# Editing a minibinder against a thioredoxin-related protein

The target was a thioredoxin-related protein from Arcticibacter.

Target sequence: MMGVRANLTRLYIPMYIFFGWVLISSSGVKAQTRPLDFKNLQDSMTVQPKPVLLLLSTDWCVYCKMQKFQIRRNKKFQKNSAHFYYAEINAEAKEPLKFKGRTYRFLPNGKSSGVHELAVALGKHNGTLAYPTWVIMDKDLNILYRHSGVLAKQDLQLLTESLMKLNK

Starting binder sequence: QEKRRRRKAPDKILAVLAAYMVKEFAKSKGDGGSSKEAKKLKKLSSLASQIAKAAENGEDATPIFKRFLKVL

The predicted pose of the binder on its target:
């Protein structure tokens, strides 16, 4: 019966695994006060496919800043964040971005202006790209809907709650 | 105006989500062998249609969508 004592000693290892699980849950429960870095989105999707809430913004866009501030204070958004990826693209960012096997680049359109090619590809609809624009994608990165403008706190809460229920 | 007619864009989001969720429910349950699952799919599809109609008509889709989530 030496296996029983060794098994009891090894059963304490599940307590260490439980602590590891708690740390992982703490990372997942850590309020998503920061968006997922877009560069990591596709790797994350490979590990665990989830719907994507993508916000297209610029640094000068006041409504974008208001939207981001509201997200940081939206407890239901953060509570449900295990059921979706939240990511941002700065539409004027200069660095290349890879998406679905293609590299997208900043496209100058004047001496000191321009727009990121990926923000246009994902966010332009009805002939324009407005800020902020929400791009809602499914777990296969298909675009479900593009919404120009701010989403109210209650609308975001309902949206993220629905994504949580879908995963159950 | 937009406020008085309820925000059409949020209701359109609810309509798209409901349709997506019906599609995902149908895929995950496979070929409807269960009477309970087939009845649930039928109810969800009906509610998704009502949500889409409310969104098209400028009506508040939120109460119908909340009912959809309770069935889901």
């Amino acid at each position: 019966m030496m296996g029983v004592r060794a098994n009891l000693t090894r059963l304490y290892i599940p307590m260490y695994i439980f602590f590891g699980w708690v740390l992982i849950s703490s990372s997942g429960v850590k309020a998503q006060t920061r968006p997922l870095d877009f560069k990591n989105l596709q790797d994350s999707m490979t590990v665990q496919p989830k719907p994507v809430l993508l916000l297209l913004s610029t640094d000068w866009c006041v409504y974008c800043k208001m939207q981001k501030f509201q997200i940081r204070r939206n407890k239901k958004f953060q509570k449900n964040s295990a059921h979706f990826y939240y990511a941002e693209i700065n539409a004027e960012a200069k660095e290349p971005l890879k998406f679905k096997g293609r590299t997208y680049r900043f496209l100058p359109n004047g001496k000191s202006s321009g727009v990121h090619e990926l923000a246009v590809a994902l966010g332009k609809h009805n002939g324009t790209l407005a800020y902020p624009t929400w791009v809602i994608m499914d777990k296969d990165l298909n675009i479900l809907y593009r919404h120009s403008g701010v989403l109210a706190k209650q609308d975001l809460q309902l949206l993220t709650e629905s994504l949580m229920k879908l995963n159950k | 105006q937009e406020k008085r007619r309820r925000r059409k864009a949020p209701d359109k989001i609810l309509a798209v989500l409901a349709a997506y969720m019906v599609k995902e429910f149908a895929k995950s349950k496979g070929d409807g062998g269960s009477s309970k699952e087939a009845k649930k799919l039928k109810k969800l599809s009906s509610l998704a249609s009502q949500i889409a109609k409310a969104a098209e008509n400028g009506e508040d889709a939120t109460p119908i969508f909340k009912r959809f989530l309770k069935v889901l």

All structures and binding outcomes described here were computed rather than measured.

## Helix 3 and the strand-facing side of helix 1

The first edit, p.Leu69Tyr, replaced a leucine in binder helix 3 that rested on the target's helical residues Ser162 and Lys165. The predicted verdict was strongly detrimental. Tyrosine kept Lys165 but traded Ser162 for Glu161, suggesting that the long, rigid ring fitted poorly where leucine had sat. The starting design remained the baseline.

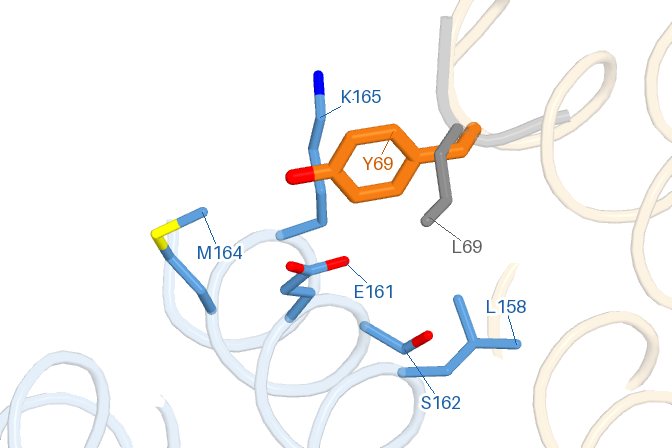
Binder p.Leu69Tyr beside target Glu161, Ser162 and Lys165, with the old side chain gray, the new one orange and target residues blue. Throughout, dashed lines are the polar contacts of just the one model drawn; the discussion ignores those that don't recur across predictions.

In helix 1, p.Lys12Glu + p.Glu24Gln changed residues that lay against target Tyr145 and Leu166, respectively. The pair was predicted to be neutral for binding and was not kept. Glu12 hydrogen-bonded to Tyr145, as did binder Tyr20 to target Asp138, but Gln24 only grazed Leu166, and binder Leu17 and Leu69 lost some packing. Gains and losses may have cancelled.

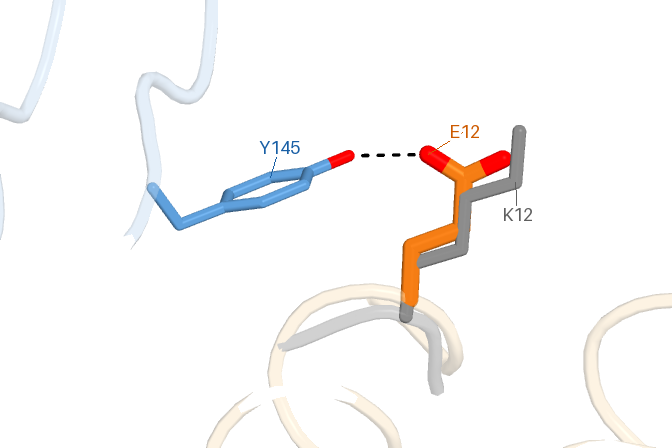
Binder p.Lys12Glu beside target Tyr145.

The edit p.Ile13Met altered a helix 1 residue nestled among target Ile136, Tyr145, His147 and Leu151. This variant was predicted to bind better and became the baseline. Methionine gave up His147 but reached Leu159, probably because an unbranched, flexible chain could extend further into this largely hydrophobic patch. Elsewhere, binder Arg7 gained a salt bridge to target Asp155, and binder Lys66 met target Leu158.

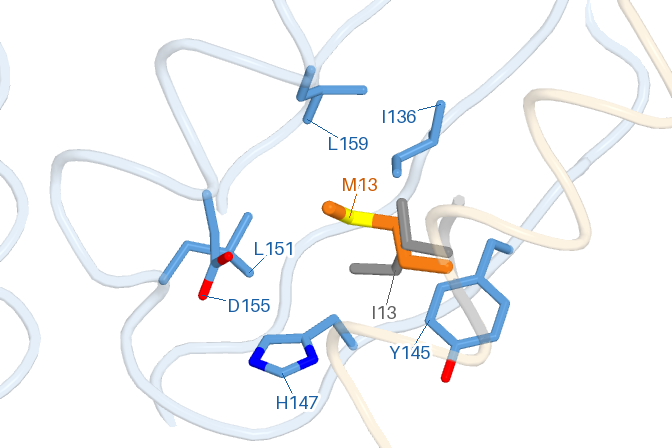
Binder p.Ile13Met among target Ile136, Tyr145, His147, Leu151 and Leu159.

Next came p.Ala9Trp + p.Leu69Tyr. In this baseline, Ala9 made a backbone hydrogen bond to target Tyr145, and Leu69 touched target Glu161. Predicted engagement fell sharply, and the pair was dropped. Trp9 lay against His147, Leu151 and Asp155, hydrogen-bonding to the last, while Tyr69 spanned Glu161, Ser162 and Lys165. However, binder Met13 lost Leu151 and Leu159. Tryptophan may have crowded it, although Tyr69 had already fared badly alone.

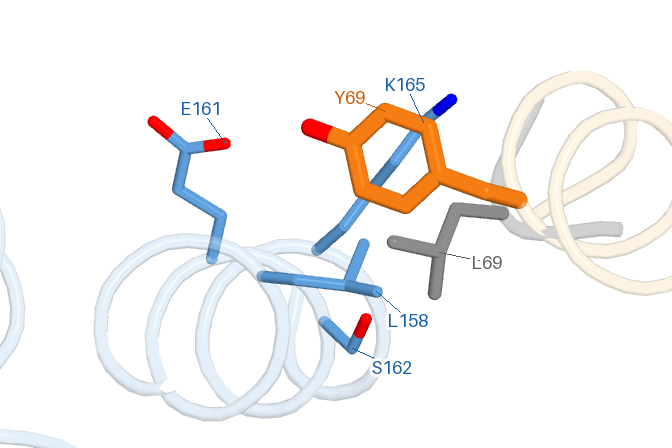
Binder p.Leu69Tyr beside target Leu158, Glu161, Ser162 and Lys165.

## Helix 2 and the middle of the interface

The edit p.Ser35Lys fell in helix 2, where serine had no lasting contact with the target. The modelled binder held on just as firmly, and the baseline stood. Lysine found no partner either, so the added charge was presumably too remote to matter.

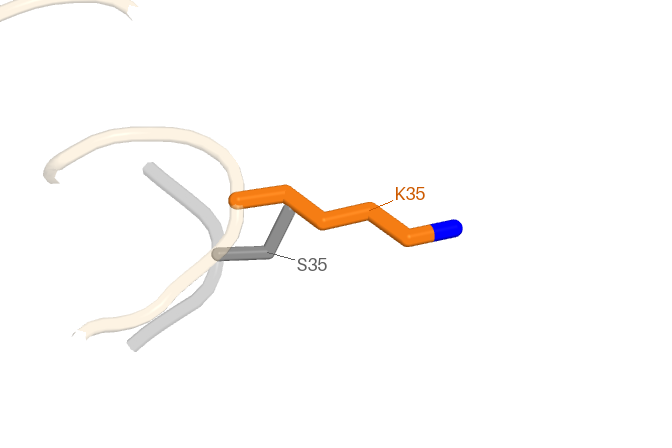
Binder p.Ser35Lys, with no target residue near enough to draw.

In p.Met13Ala + p.Val16Ala + p.Lys66Arg, the outgoing methionine had touched target Ile136, Tyr145, Leu151 and Leu159, the valine Tyr145, and the lysine Leu158. The predicted grip loosened greatly, and the edits were discarded. Ala13 retained only Tyr145, Ala16 merely brushed Leu144, and the binder shifted. Arg66 formed a salt bridge to Asp155, while binder Arg7 lost its own. Emptying the hydrophobic patch was a likely cause, though no edit was isolated.

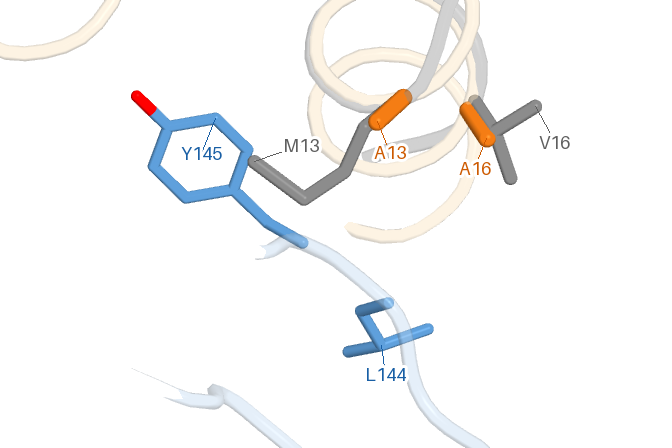
Binder p.Met13Ala + p.Val16Ala near target Leu144 and Tyr145, with the old binder superposed on the new pose.

The edit p.Tyr20Ser removed a helix 1 ring that covered target Asp138, Leu144 and Leu166. The computed verdict was inconsequential, and tyrosine stayed. Serine kept only Leu166, while binder Leu17 picked up target Ser162. Despite its broad footprint, the ring appeared dispensable.

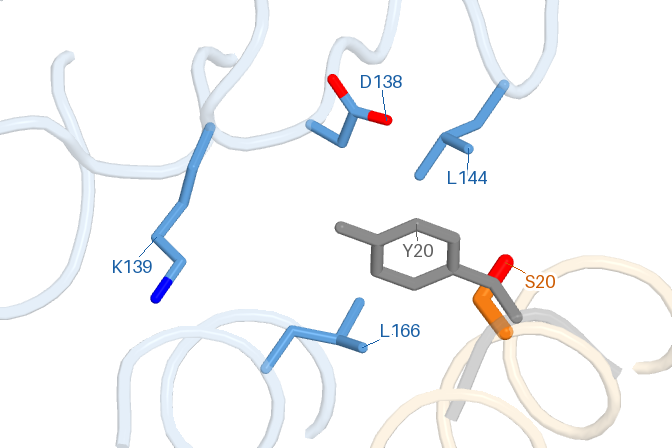
Binder p.Tyr20Ser near target Asp138, Leu144 and Leu166.

## Along the target helix

The pair p.Leu14Met + p.Thr62Ala changed a helix 1 leucine that leaned on target Leu158 and a helix 3 threonine that scarcely reached it. Together they were predicted to benefit binding, and both entered the baseline. Met14 lay against Asp155 instead, while Ala62 remained marginal. These modest changes did not explain the gain or show which edit supplied it.

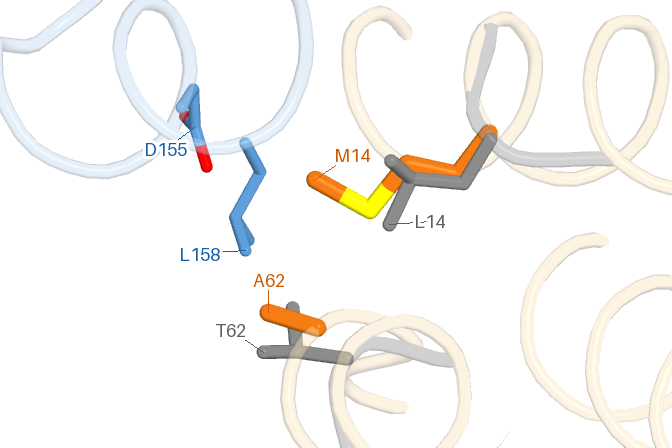
Binder p.Leu14Met + p.Thr62Ala beside target Asp155 and Leu158.

The next variant was p.Pro10Val + p.Val16Asn + p.Leu72Met. In helix 1, Pro10 touched target His147 and Asp155, and Val16 touched Tyr145; the terminal Leu72 rested on Lys165. The variant was predicted to bind better, and all three edits were carried forward. Val10 kept only Asp155, while Asn16 and Met72 retained their predecessors' partners. Binder Met13 gained His147, and binder Lys12 left Tyr145. Removing proline may have let helix 1 settle differently, but the credit could not be divided.

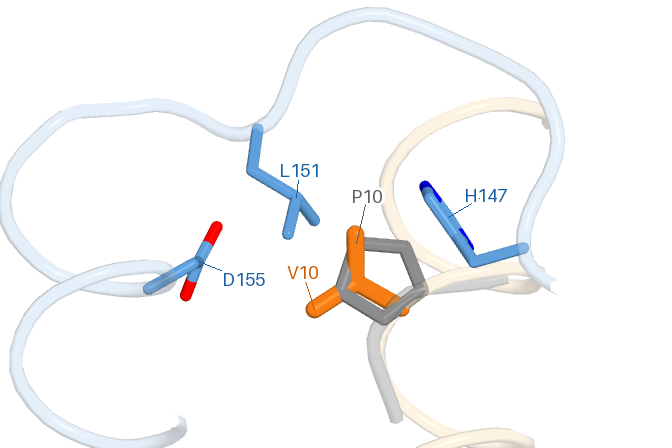
Binder p.Pro10Val beside target His147, Leu151 and Asp155.

With p.Arg6Asn + p.Met14Phe, the outgoing residues were a helix 1 arginine that skimmed target Val150 and the methionine on Asp155. Predicted engagement was comparable to the baseline, which was retained. Asn6 had no stable partner, while Phe14 touched both Asp155 and Leu158. Position 14 seemed to have room for a ring without clearly profiting from it.

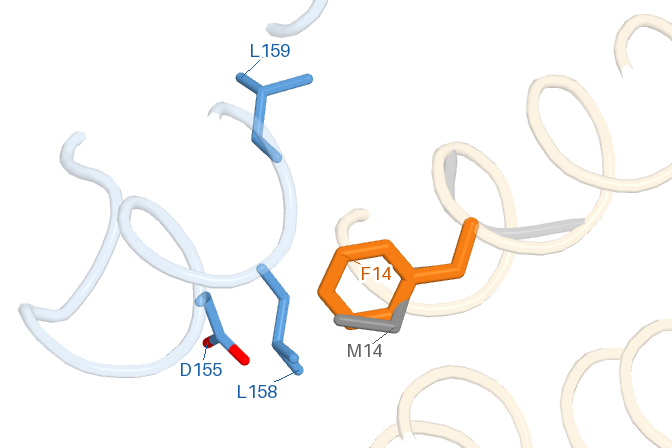
Binder p.Met14Phe beside target Asp155, Leu158 and Leu159.

The edit p.Met21Leu replaced a helix 1 methionine lying across target Ser162 and Leu166. The binder was predicted to hold the target just as firmly, so methionine stayed. Leucine kept both partners, suggesting that either medium-sized hydrophobic chain could cover this surface.

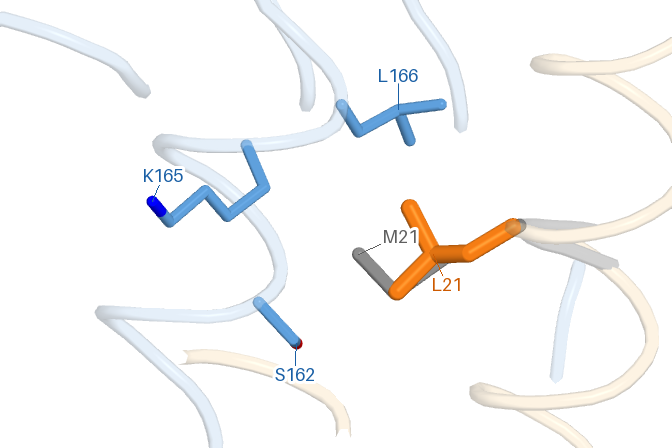
Binder p.Met21Leu beside target Ser162, Lys165 and Leu166.

## The binder's ends and the target loop

In p.Arg7His + p.Val10His + p.Met72Gln, Arg7 had been salt-bridged to target Asp155, Val10 had rested on that same residue, and Met72 on Lys165. The modelled grip loosened markedly, and none of the edits was kept. His7 made no lasting contact, whereas Gln72 stayed on Lys165. His10 hydrogen-bonded to Asp155 and the Val150 backbone and touched Leu151, but binder Met13 lost His147 and binder Leu17 lost Ile136. The new polar contacts apparently could not repay the lost salt bridge and packing.

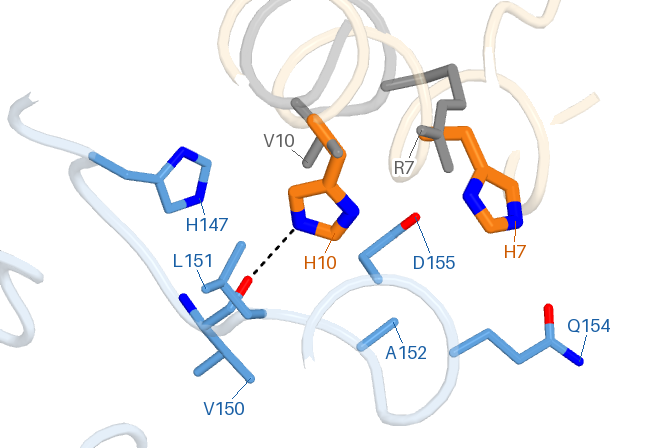
Binder p.Val10His + p.Arg7His near target Val150, Leu151 and Asp155.

The edit p.Arg6Tyr returned to the arginine at the fringe of target Val150. The predicted effect was inconsequential, and the baseline was unchanged. Tyrosine lay against Ala152 and Asp155, hydrogen-bonding to the former's backbone and to the latter. At such an exposed edge, these bonds may only have replaced bonds to water.

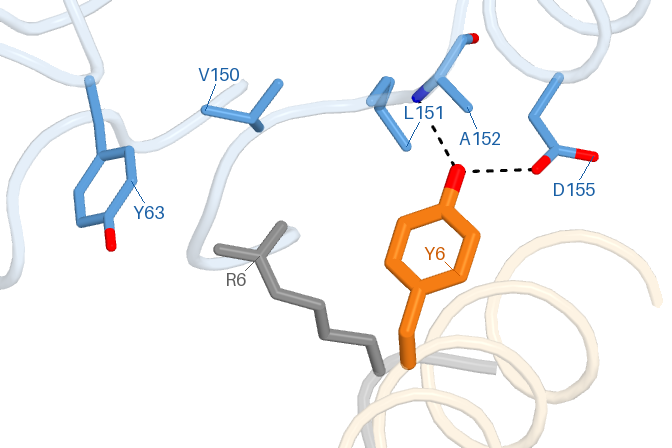
Binder p.Arg6Tyr near target Val150, Ala152 and Asp155.

## The strand patch and helix 3

The variant p.Arg6Phe + p.Met13Tyr + p.Leu69Lys altered that fringe arginine, the methionine now on target Ile136, Tyr145 and His147, and the leucine along Leu158, Glu161 and Ser162, with its backbone hydrogen bond to Lys165. It was predicted to be highly detrimental and was set aside. No reliable binding geometry emerged, so contacts could not be read. Position 6 had tolerated other edits, casting more suspicion on the ring at 13 and the charge at 69.

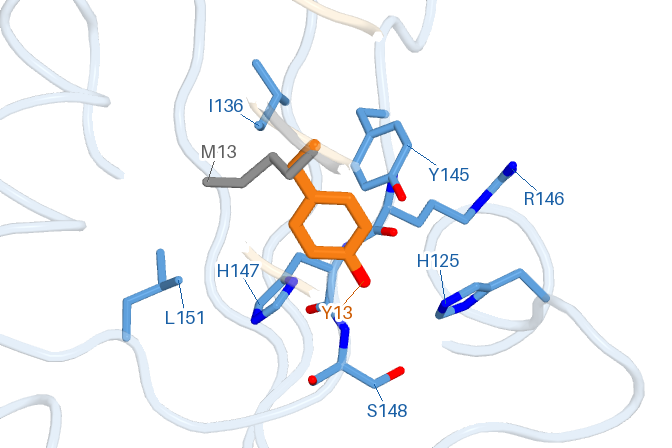
Binder p.Met13Tyr near target Ile136, Tyr145 and His147, with the variant superposed on the baseline pose.

The pair p.Met13Tyr + p.Tyr20His replaced the same methionine and the tyrosine that hydrogen-bonded to target Asp138 and covered Leu144 and Leu166. This variant was predicted to bind far worse and was dropped. Again, its placement on the target was uncertain. Since position 20 had earlier accepted serine, the likelier problem was a rigid, polar-tipped ring in the patch at 13, although Tyr13 was never tested alone.

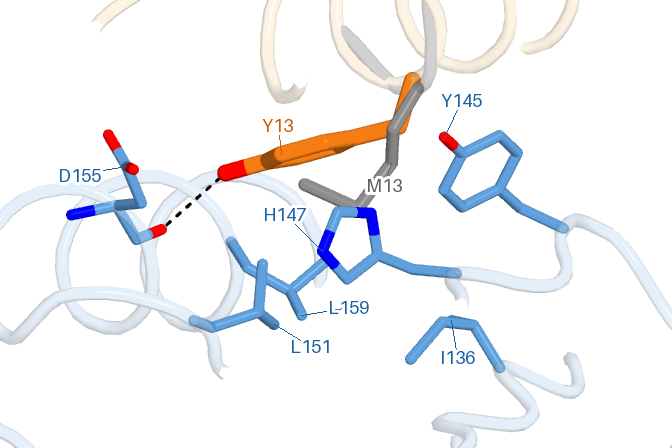
Binder p.Met13Tyr among target Ile136, Tyr145, His147 and Leu151.

The edit p.Arg67Lys changed a helix 3 arginine with no persistent target partner. Predicted engagement was comparable, and the baseline stood. Lysine preserved the charge and likewise stayed clear of the target, so there was presumably little to gain or lose.

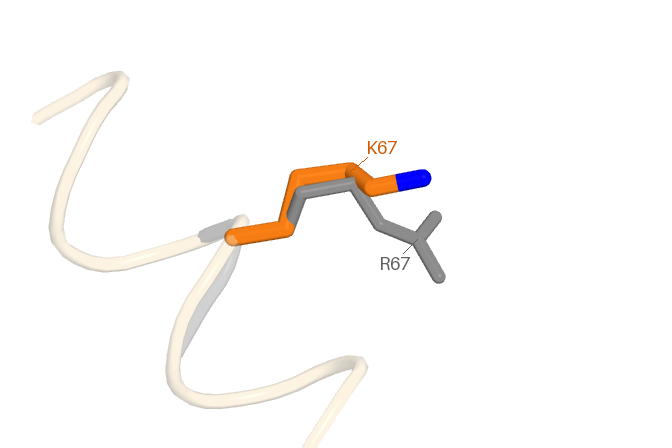
Binder p.Arg67Lys, with no target residue within drawing range.

## What the target wants

The best design carried p.Pro10Val + p.Ile13Met + p.Leu14Met + p.Val16Asn + p.Thr62Ala + p.Leu72Met. It was predicted to bind far better than the starting design, with a confidently modelled interface.

Final binder sequence: QEKRRRRKAVDKMMANLAAYMVKEFAKSKGDGGSSKEAKKLKKLSSLASQIAKAAENGEDAAPIFKRFLKVM

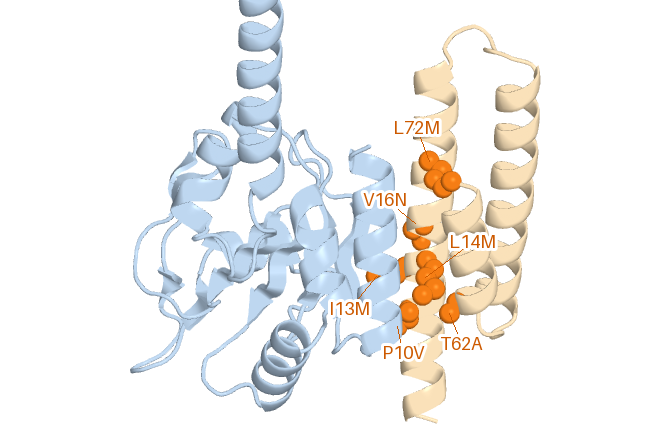
The final complex, with the target pale blue, the binder pale orange and side chains that differ from the start shown as orange spheres.

The predictions favored a flexible hydrophobic side chain at binder position 13, against target Ile136, Tyr145 and His147, with Leu17 alongside on Ile136. Methionine there was the only edit to improve predicted binding on its own. Along the target helix, they favored keeping leucine at 69, accompanied by Phe65 and Lys66 on Leu158, methionine or leucine at 21, and Met72 on Lys165. Around target Asp155, the favored arrangement was the Arg7 salt bridge with nonpolar side chains at 10 and 14, though these positions were only ever changed in combination.

Binder positions 6, 20, 35 and 67 appeared more permissive, and position 16 accommodated a polar asparagine on target Tyr145. The predictions argued against tyrosine at 69 and, less directly, against lysine there, alanine or tyrosine at 13, and rings at 9 or 10 that might disturb Met13. Extra hydrogen bonds repeatedly brought no predicted gain, so the better guide was how well the nonpolar side chains fitted the target's strand patch and helix.